# Mutating a minibinder against a bacterial MABP domain-containing protein

Target sequence: MATPIQQLTNQVDDNPGPKYQPPWDFLPVDTNTGVGGKYIYIGYISGDSNPVTSINFVAYSQAQANPPSGWSWTGQDLKQGAGGKFIYMIWKNGEPGKQPISALQLLVTNQPSPPYIAGYEAINQDLNQGAGGPYIWPYYSTTVQMQAKAEAILVKE

Starting binder sequence: NDEALKQLGKNLIVQALWYYIHPGGELAQSFFNKVMKVPLDEDEDVLIKKIIEEFKKATGKKFSKEEIEQMTEAIKEALDVFKELQQ

Modelled complex:
């Protein structure tokens, strides 16, 4: 069984990252790839104590003060400082009868619909919607494991 | 599809070495961009050596034999996930 994702977050900075921020692991794709603005990364912690069971991305014409009812979020607009929509990552934990989500990925493509990847489900929300850059498609899996990280013995400097 | 799967594999490689990349800035992005150009259909030993050489260049660091072995193992684990997805 793949180890679930149990927590999600964002890291935002004026400079490229992701920056080392234990205990978080980060996807390497900036959600503002190709469109300027802040450098924004999705982070996660793997574990099975309260697994994430749903992930979605939602776009709005204006900033939102609250997530959709019943969803969790950080409130971070994934397009901060760029043009286009206001786009938020939202999730749920521990939903009865749902398989835990074990992997999340972002792919940067020139395709206006998300390409198929075996073992993954595409989320049909371009994270650059309206901003004029490449397409950024999110994917999740309930079967693929986020790979183990090398130990931090090399973080000395 | 094939391009998307290759990008996924390269994302996994970058994540495997994330702790070794100096925090933030142009160095992390330089390493990511270079990994995106590495063909994944080469022999595994050749591929791993290429990735580690790019990581050394991006960080400007020298690594011990033990550190190289741990980076090699991390990349192999990422490649194993990638190979499972290619079935």
């Amino acid at each position: 069984m793949a180890t679930p994702i149990q927590q999600l977050t964002n890291q935002v900075d004026d400079n490229p990252g992701p920056k080392y921020q234990p205990p978080w692991d980060f996807l390497p794709v900036d959600t503002n790839t190709g469109v300027g603005g802040k450098y924004i990364y999705i982070g996660y912690i793997s574990g099975d104590s309260n697994p994430v069971t749903s992930i979605n991305f939602v776009a709005y014409s204006q900033a939102q003060a609250n997530p959709p009812s019943g969803w969790s979020w950080t409130g971070q607009d994934l397009k901060q400082g760029a043009g286009g929509k206001f786009i938020y990552m939202i999730w749920k934990n521990g939903e009865p009868g749902k398989q835990p989500i074990s992997a999340l990925q972002l792919l940067v493509t020139n395709q206006p619909s998300p390409p198929y990847i075996a073992g993954y489900e595409a989320i049909n929300q371009d994270l650059n919607q309206g901003a004029g850059g490449p397409y950024i498609w999110p994917y999740y899996s309930t079967t693929v494991q986020m790979q183990a990280k090398a130990e931090a013995i090399l973080v000395k400097e | 599809n094939d391009e998307a799967l290759k990008q996924l594999g390269k994302n996994l490689i970058v994540q495997a070495l994330w702790y070794y990349i100096h925090p933030g800035g142009e160095l992390a992005q330089s390493f990511f961009n270079k990994v995106m150009k590495v063909p994944l259909d080469e022999d595994e030993d050749v591929l791993i050596k290429k990735i580690i050489e790019e990581f050394k260049k991006a960080t400007g660091k020298k690594f011990s034999k033990e550190e190289i072995e741990q980076m090699t193992e991390a990349i192999k684990e990422a490649l194993d996930v990638f190979k499972e997805l290619q079935q």

All structures and binding outcomes here were computed, and none was tested experimentally.

## Q7N+L8R+F63Y

Grafting Q7N+L8R+F63Y onto the parent sequence, the best design so far, greatly loosened its predicted grip. In the binder's first helix, Gln7 had hydrogen-bonded to the target's Val108 backbone, and Leu8 had rested against target Gln105 and Tyr120. The variant could not be placed reliably, perhaps because asparagine fell short or charged arginine resisted burial.

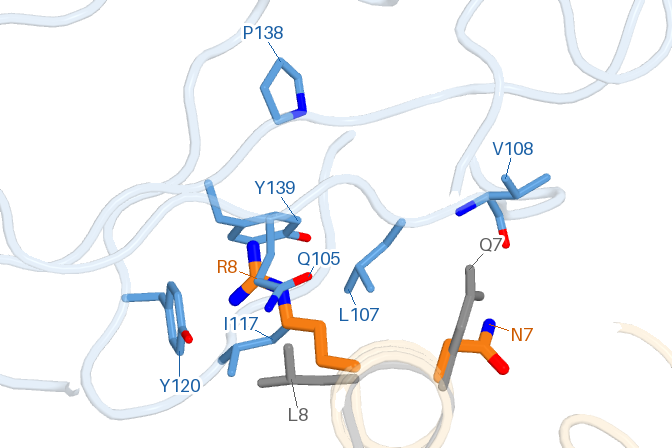
L8R and Q7N overlaid on the parent pose near target Val108 and Tyr120, with old side chains gray, new ones orange and target residues blue. Throughout, dashed lines are the polar contacts of just the one model drawn; the discussion ignores those that don't recur across predictions.

## Y19D+G24H+M71L

The short version for Y19D+G24H+M71L was weaker predicted binding. Of these binder residues, only Tyr19 had made steady contacts, lying against target Tyr20 and hydrogen-bonding to target Asp25. No dependable pose emerged, and a second carboxylate near Asp25 may have been repelled.

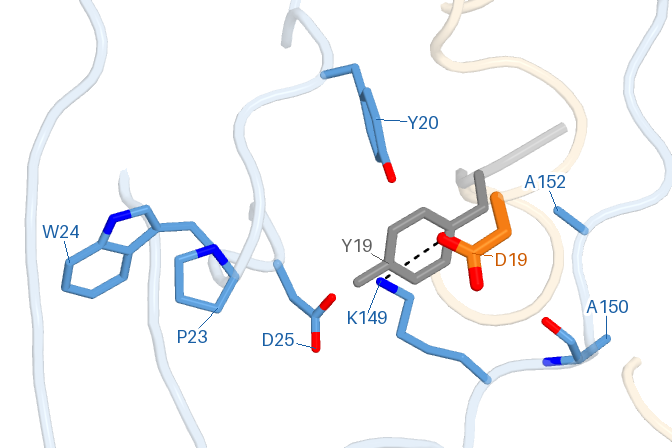
Y19D with target Tyr20 and Asp25.

## A4E+F63Y+A74G

A4E+F63Y+A74G was classified as strongly affinity-reducing in prediction. Binder Ala4 had nestled against target Pro115 and Ile117, a nonpolar spot ill suited to glutamate. Glycine could also have destabilized the binder's fourth helix, but the uncertain pose left both explanations open.

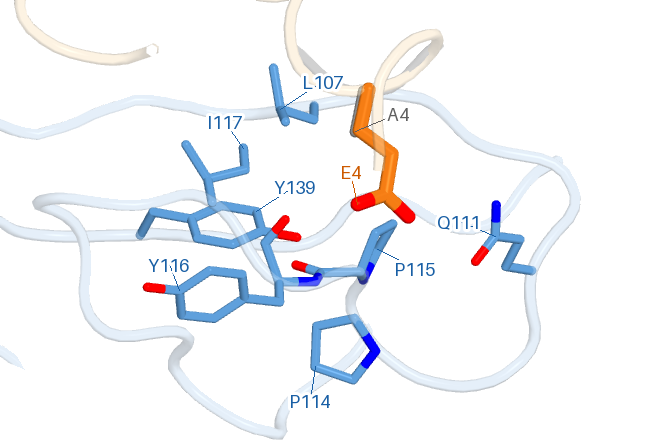
A4E overlaid on the parent pose near target Pro115 and Ile117.

## N11K+Y20R+M71N

Adding N11K+Y20R+M71N sharply weakened the modelled grip. Binder Asn11 had hydrogen-bonded to the target's Leu106 backbone, while binder Tyr20 had covered target Ala150 and Leu154. Long, charged replacements plausibly suited neither site, although no credible complex was available to show this.

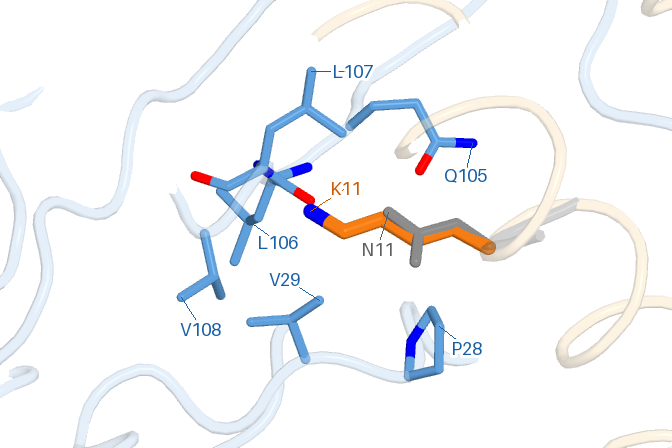
N11K overlaid on the parent pose near target Pro28 and Leu106.

## A4W+Q7L+Y20I

For A4W+Q7L+Y20I, the upshot was poorer predicted binding. The binder's placement was again unresolved. Tryptophan may have crowded the space Ala4 had occupied, and leucine's side chain could not reproduce Gln7's hydrogen bond to the target.

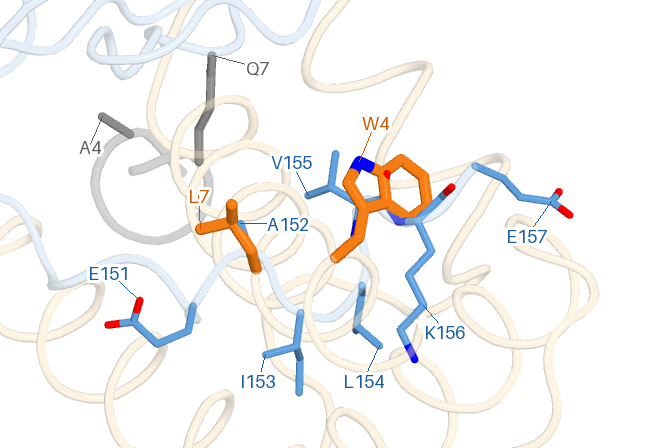
A4W and Q7L overlaid on the parent pose, with target Glu151 through Glu157.

## Y19F+G24Y+V81N

Y19F+G24Y+V81N ranked as roughly neutral for predicted affinity and was not kept. Lacking a hydroxyl, binder Phe19 gave up the bond to target Asp25 and lay against target Leu154 instead. Binder Tyr24 and Asn81 found no steady partners. The Asp25 bond therefore appeared dispensable.

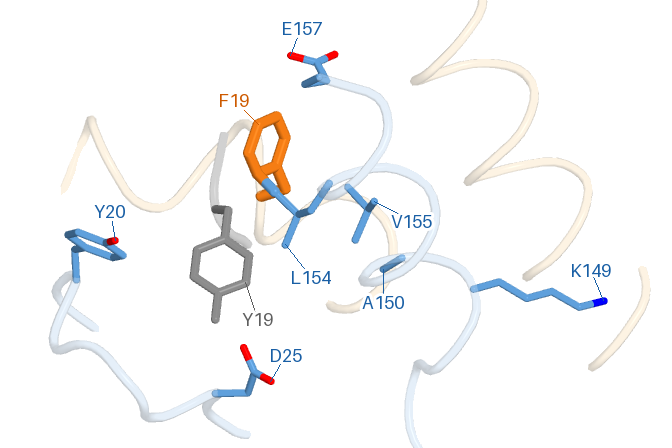
Y19F with target Tyr20, Asp25 and Leu154.

## N1V+L8S+L12N

Introducing N1V+L8S+L12N loosened the predicted grip severely. Binder Asn1 had engaged target Tyr116, and binder Leu12 had met target Gln147. No reliable pose remained. Replacing both leucines with small polar residues probably stripped the first helix of useful hydrophobic surface.

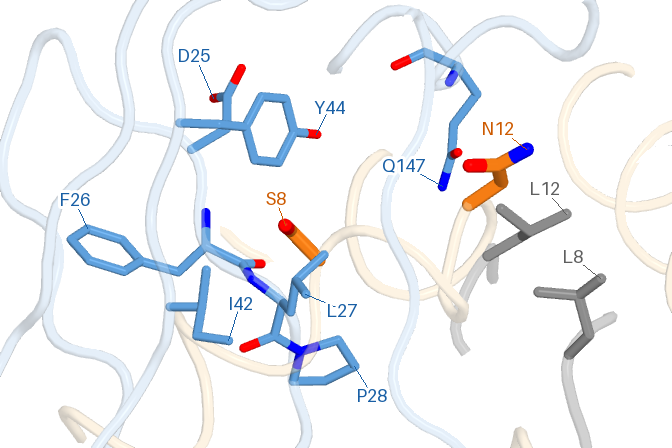
L8S and L12N overlaid on the parent pose near target Phe26, Tyr44 and Gln147.

## G9H+L12M+A28F

In short, G9H+L12M+A28F gave much better predicted binding and became the parent sequence. In the binder's second helix, Ala28 had only grazed target Gly17, whereas Phe28 spread across target Gly17, Pro18 and Pro28. Aromatic rings pair well with proline, making this an attractive explanation, though no mutation was tested alone.

Binder Met12 made only light contacts, losing Leu12's backbone bond to target Gln147. Binder His9 had no steady partner, but replacing glycine may have stiffened the helix.

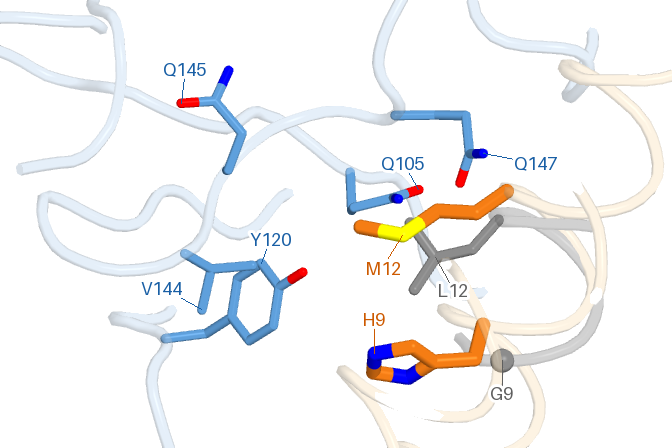
L12M and G9H with target Gln105, Tyr120 and Gln147.

## Q7F+M71F+E77Q

The predictions classed Q7F+M71F+E77Q as strongly affinity-reducing. Binder Phe7 lay against target Val29, Leu107 and Val108 but sacrificed the hydrogen bond to the Val108 backbone. Binder Gln77 preserved glutamate's bond to target Gln147, and binder Phe71 merely brushed the target. Added packing apparently did not repay the lost polar anchor.

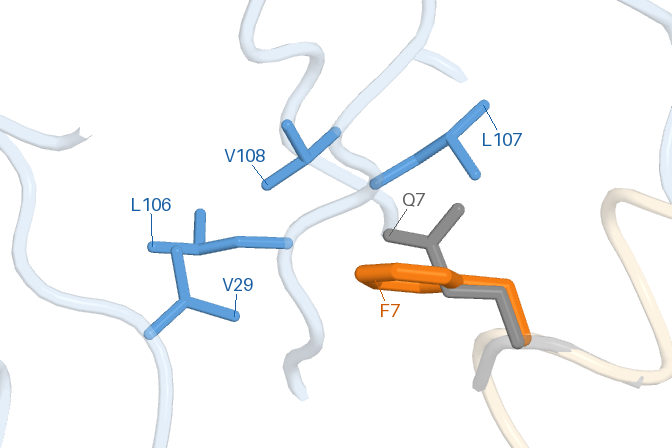
Q7F with target Val29, Leu107 and Val108.

## Q15N+I21L+L85F

Grafting on Q15N+I21L+L85F greatly weakened the computed grip. Binder Gln15 had rested on target Phe26 and Pro28 and hydrogen-bonded to target Tyr44. Asparagine, one methylene shorter, scarcely reached this site, a likely cause of the decline. Binder Leu21 remained peripheral, while Phe85 extended its contact from target Val144 to Gly119 and Thr143.

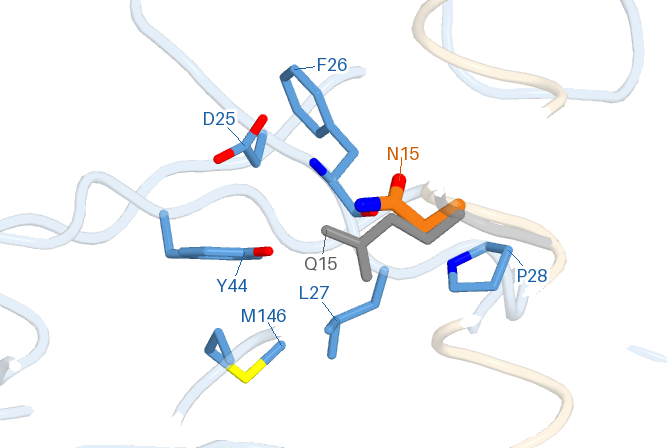
Q15N with target Phe26, Pro28 and Tyr44.

## Q7F+A74P+V81A

The verdict on Q7F+A74P+V81A was weaker predicted binding. Binder Phe7 again traded the bond to target Val108 for packing, reinforcing suspicion of this mutation. Binder Pro74 retained a backbone bond to target Gln147 but may have strained its helix, and Ala81 lost valine's slight contact with target Val144.

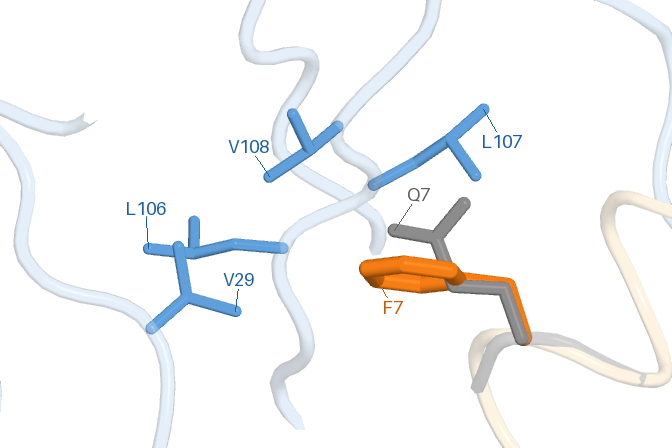
Q7F with target Val29 and Leu106 through Val108.

## Y19N+A78T+F82Y

Y19N+A78T+F82Y was classified as affinity-enhancing in prediction and became the parent sequence. Binder Ala78 had only skimmed target Gln147, whereas threonine's hydroxyl allowed a hydrogen bond. Binder Asn19 surrendered tyrosine's packing and its bond to the target's Trp24 backbone, and binder Tyr82 made no steady contact.

Elsewhere, binder Leu5 and His9 engaged target Tyr120, and binder Leu8 reached target Tyr139. The gain may have reflected both the new Gln147 bond and better seating of the first helix.

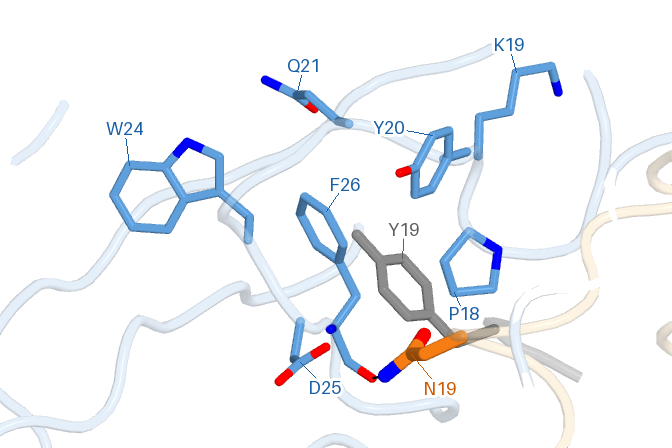
Y19N with target Tyr20, Trp24 and Asp25.

## G25H+E67M+M71V

Adding G25H+E67M+M71V left the predicted grip essentially unchanged, so the parent sequence stayed. In a binder loop, His25 hydrogen-bonded to target Lys19, beyond glycine's reach, while binder Met67 met target Ile153 and Val155. However, binder Leu5 and His9 let go of target Tyr120, possibly cancelling these gains.

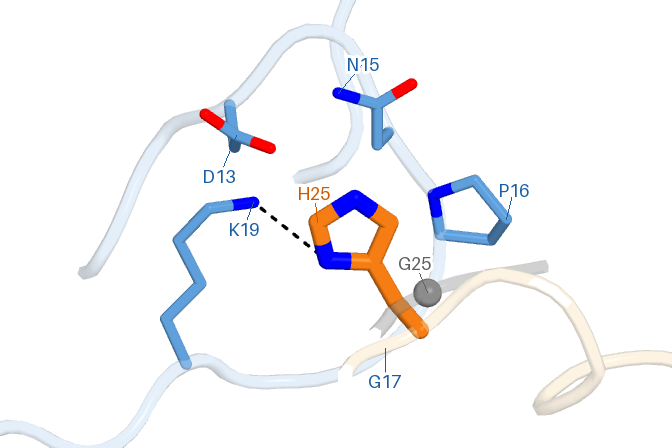
G25H with target Asn15, Pro16 and Lys19.

## L8W+Y20M+Q70L

In brief, L8W+Y20M+Q70L meant far weaker predicted binding. Binder Trp8 touched the same target residues as leucine, including Leu107, Ile117 and Tyr120, but the pose shifted and binder Asn1 lost its backbone bond to target Tyr116. The indole may have been too bulky. Binder Met20 also exchanged target Ile153 for Ala150, and binder Leu70 made no lasting contact.

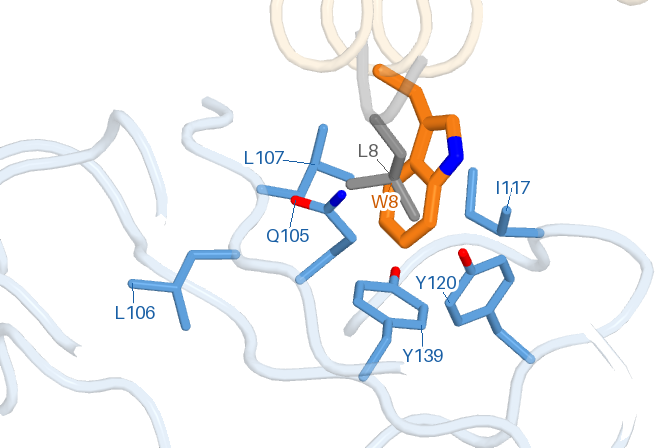
L8W with target Leu107, Ile117, Tyr120 and Tyr139.

## F32K+Q70K+L85F

F32K+Q70K+L85F fell into the predicted affinity-reducing class. Binder Lys32 replaced aromatic packing on target Pro28 with a hydrogen bond to its backbone, binder Lys70 reached target Glu151, and binder Phe85 broadened its footprint. Yet binder Leu5 and His9 disengaged from target Tyr120. The new contacts seemingly mattered less than those they displaced.

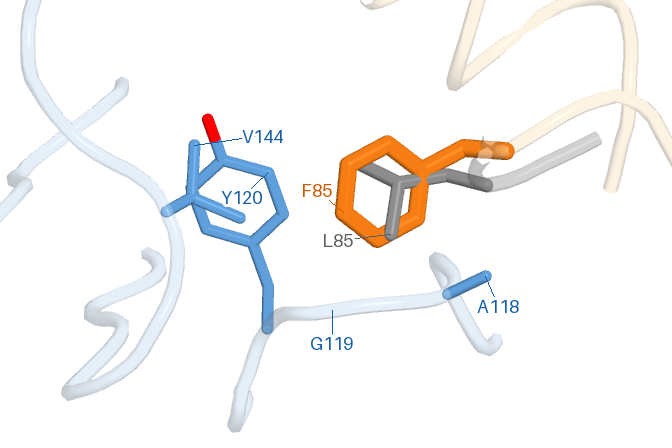
L85F with target Ala118, Gly119 and Val144.

## N1H+N19T+Y20F

Placing N1H+N19T+Y20F in the parent sequence loosened its modelled grip. Binder His1 lost asparagine's contacts with target Pro115 and Tyr116, binder Thr19 remained marginal, and binder Phe20 moved from target Ile153 to Ala150. The pose shifted, perhaps because both ends of the first helix had lost their footing.

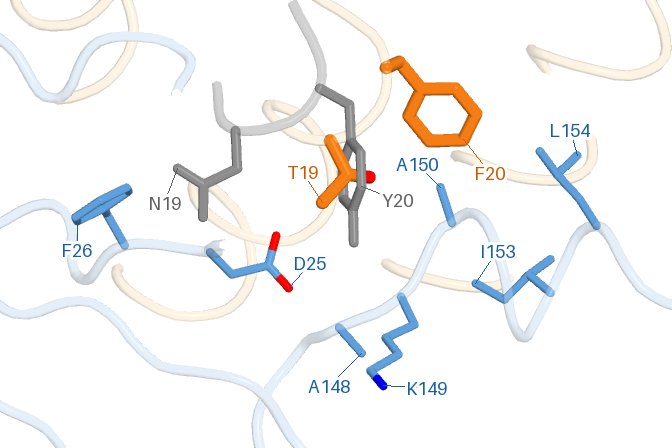
Y20F and N19T with target Asp25, Ala150 and Ile153.

## The resulting design

The best design carried G9H+L12M+Y19N+A28F+A78T+F82Y. Its predicted binding was far better than the starting binder's, and its interface was modelled with confidence.

Final binder sequence: NDEALKQLHKNMIVQALWNYIHPGGELFQSFFNKVMKVPLDEDEDVLIKKIIEEFKKATGKKFSKEEIEQMTEAIKETLDVYKELQQ

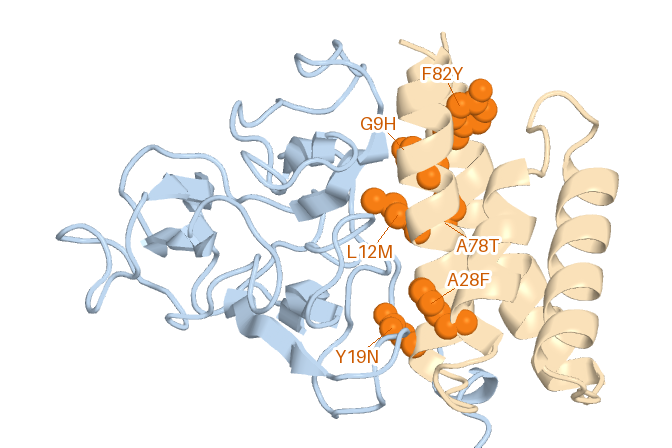
The final complex, with the target pale blue, the binder pale orange and mutated side chains as orange spheres.

## What the predictions favored

Because mutations came in groups, these preferences remained inferences. The binder's first helix carried most of the interface. The predictions favored small Ala4 and medium-sized, hydrophobic Leu5 and Leu8 against the target patch of Leu107, Ile117, Tyr120 and Tyr139. They also favored amides of the proper reach: binder Gln7 and Asn11 for the target's Val108 and Leu106 backbone, and binder Gln15 for target Tyr44 and Gln105.

Around this core, the best model placed aromatic binder Phe28 and Phe32 on the target's proline-rich loops, binder His9 and Thr78 in hydrogen bonds with target Tyr120 and Gln147, and binder Met12 against target Gln105. Binder Asn1 and Tyr20 held the ends of the first helix, while position 19 did not require a ring.

The predictions disfavored variants with charge or bulk at binder positions 4 and 8, small polar residues at 8 and 12, replacements of Gln7, Asn11, Gln15 or Tyr20, aspartate at 19, or phenylalanine at 85. Extra contacts at the rim brought no predicted benefit when the central hydrogen bonds or packing were lost.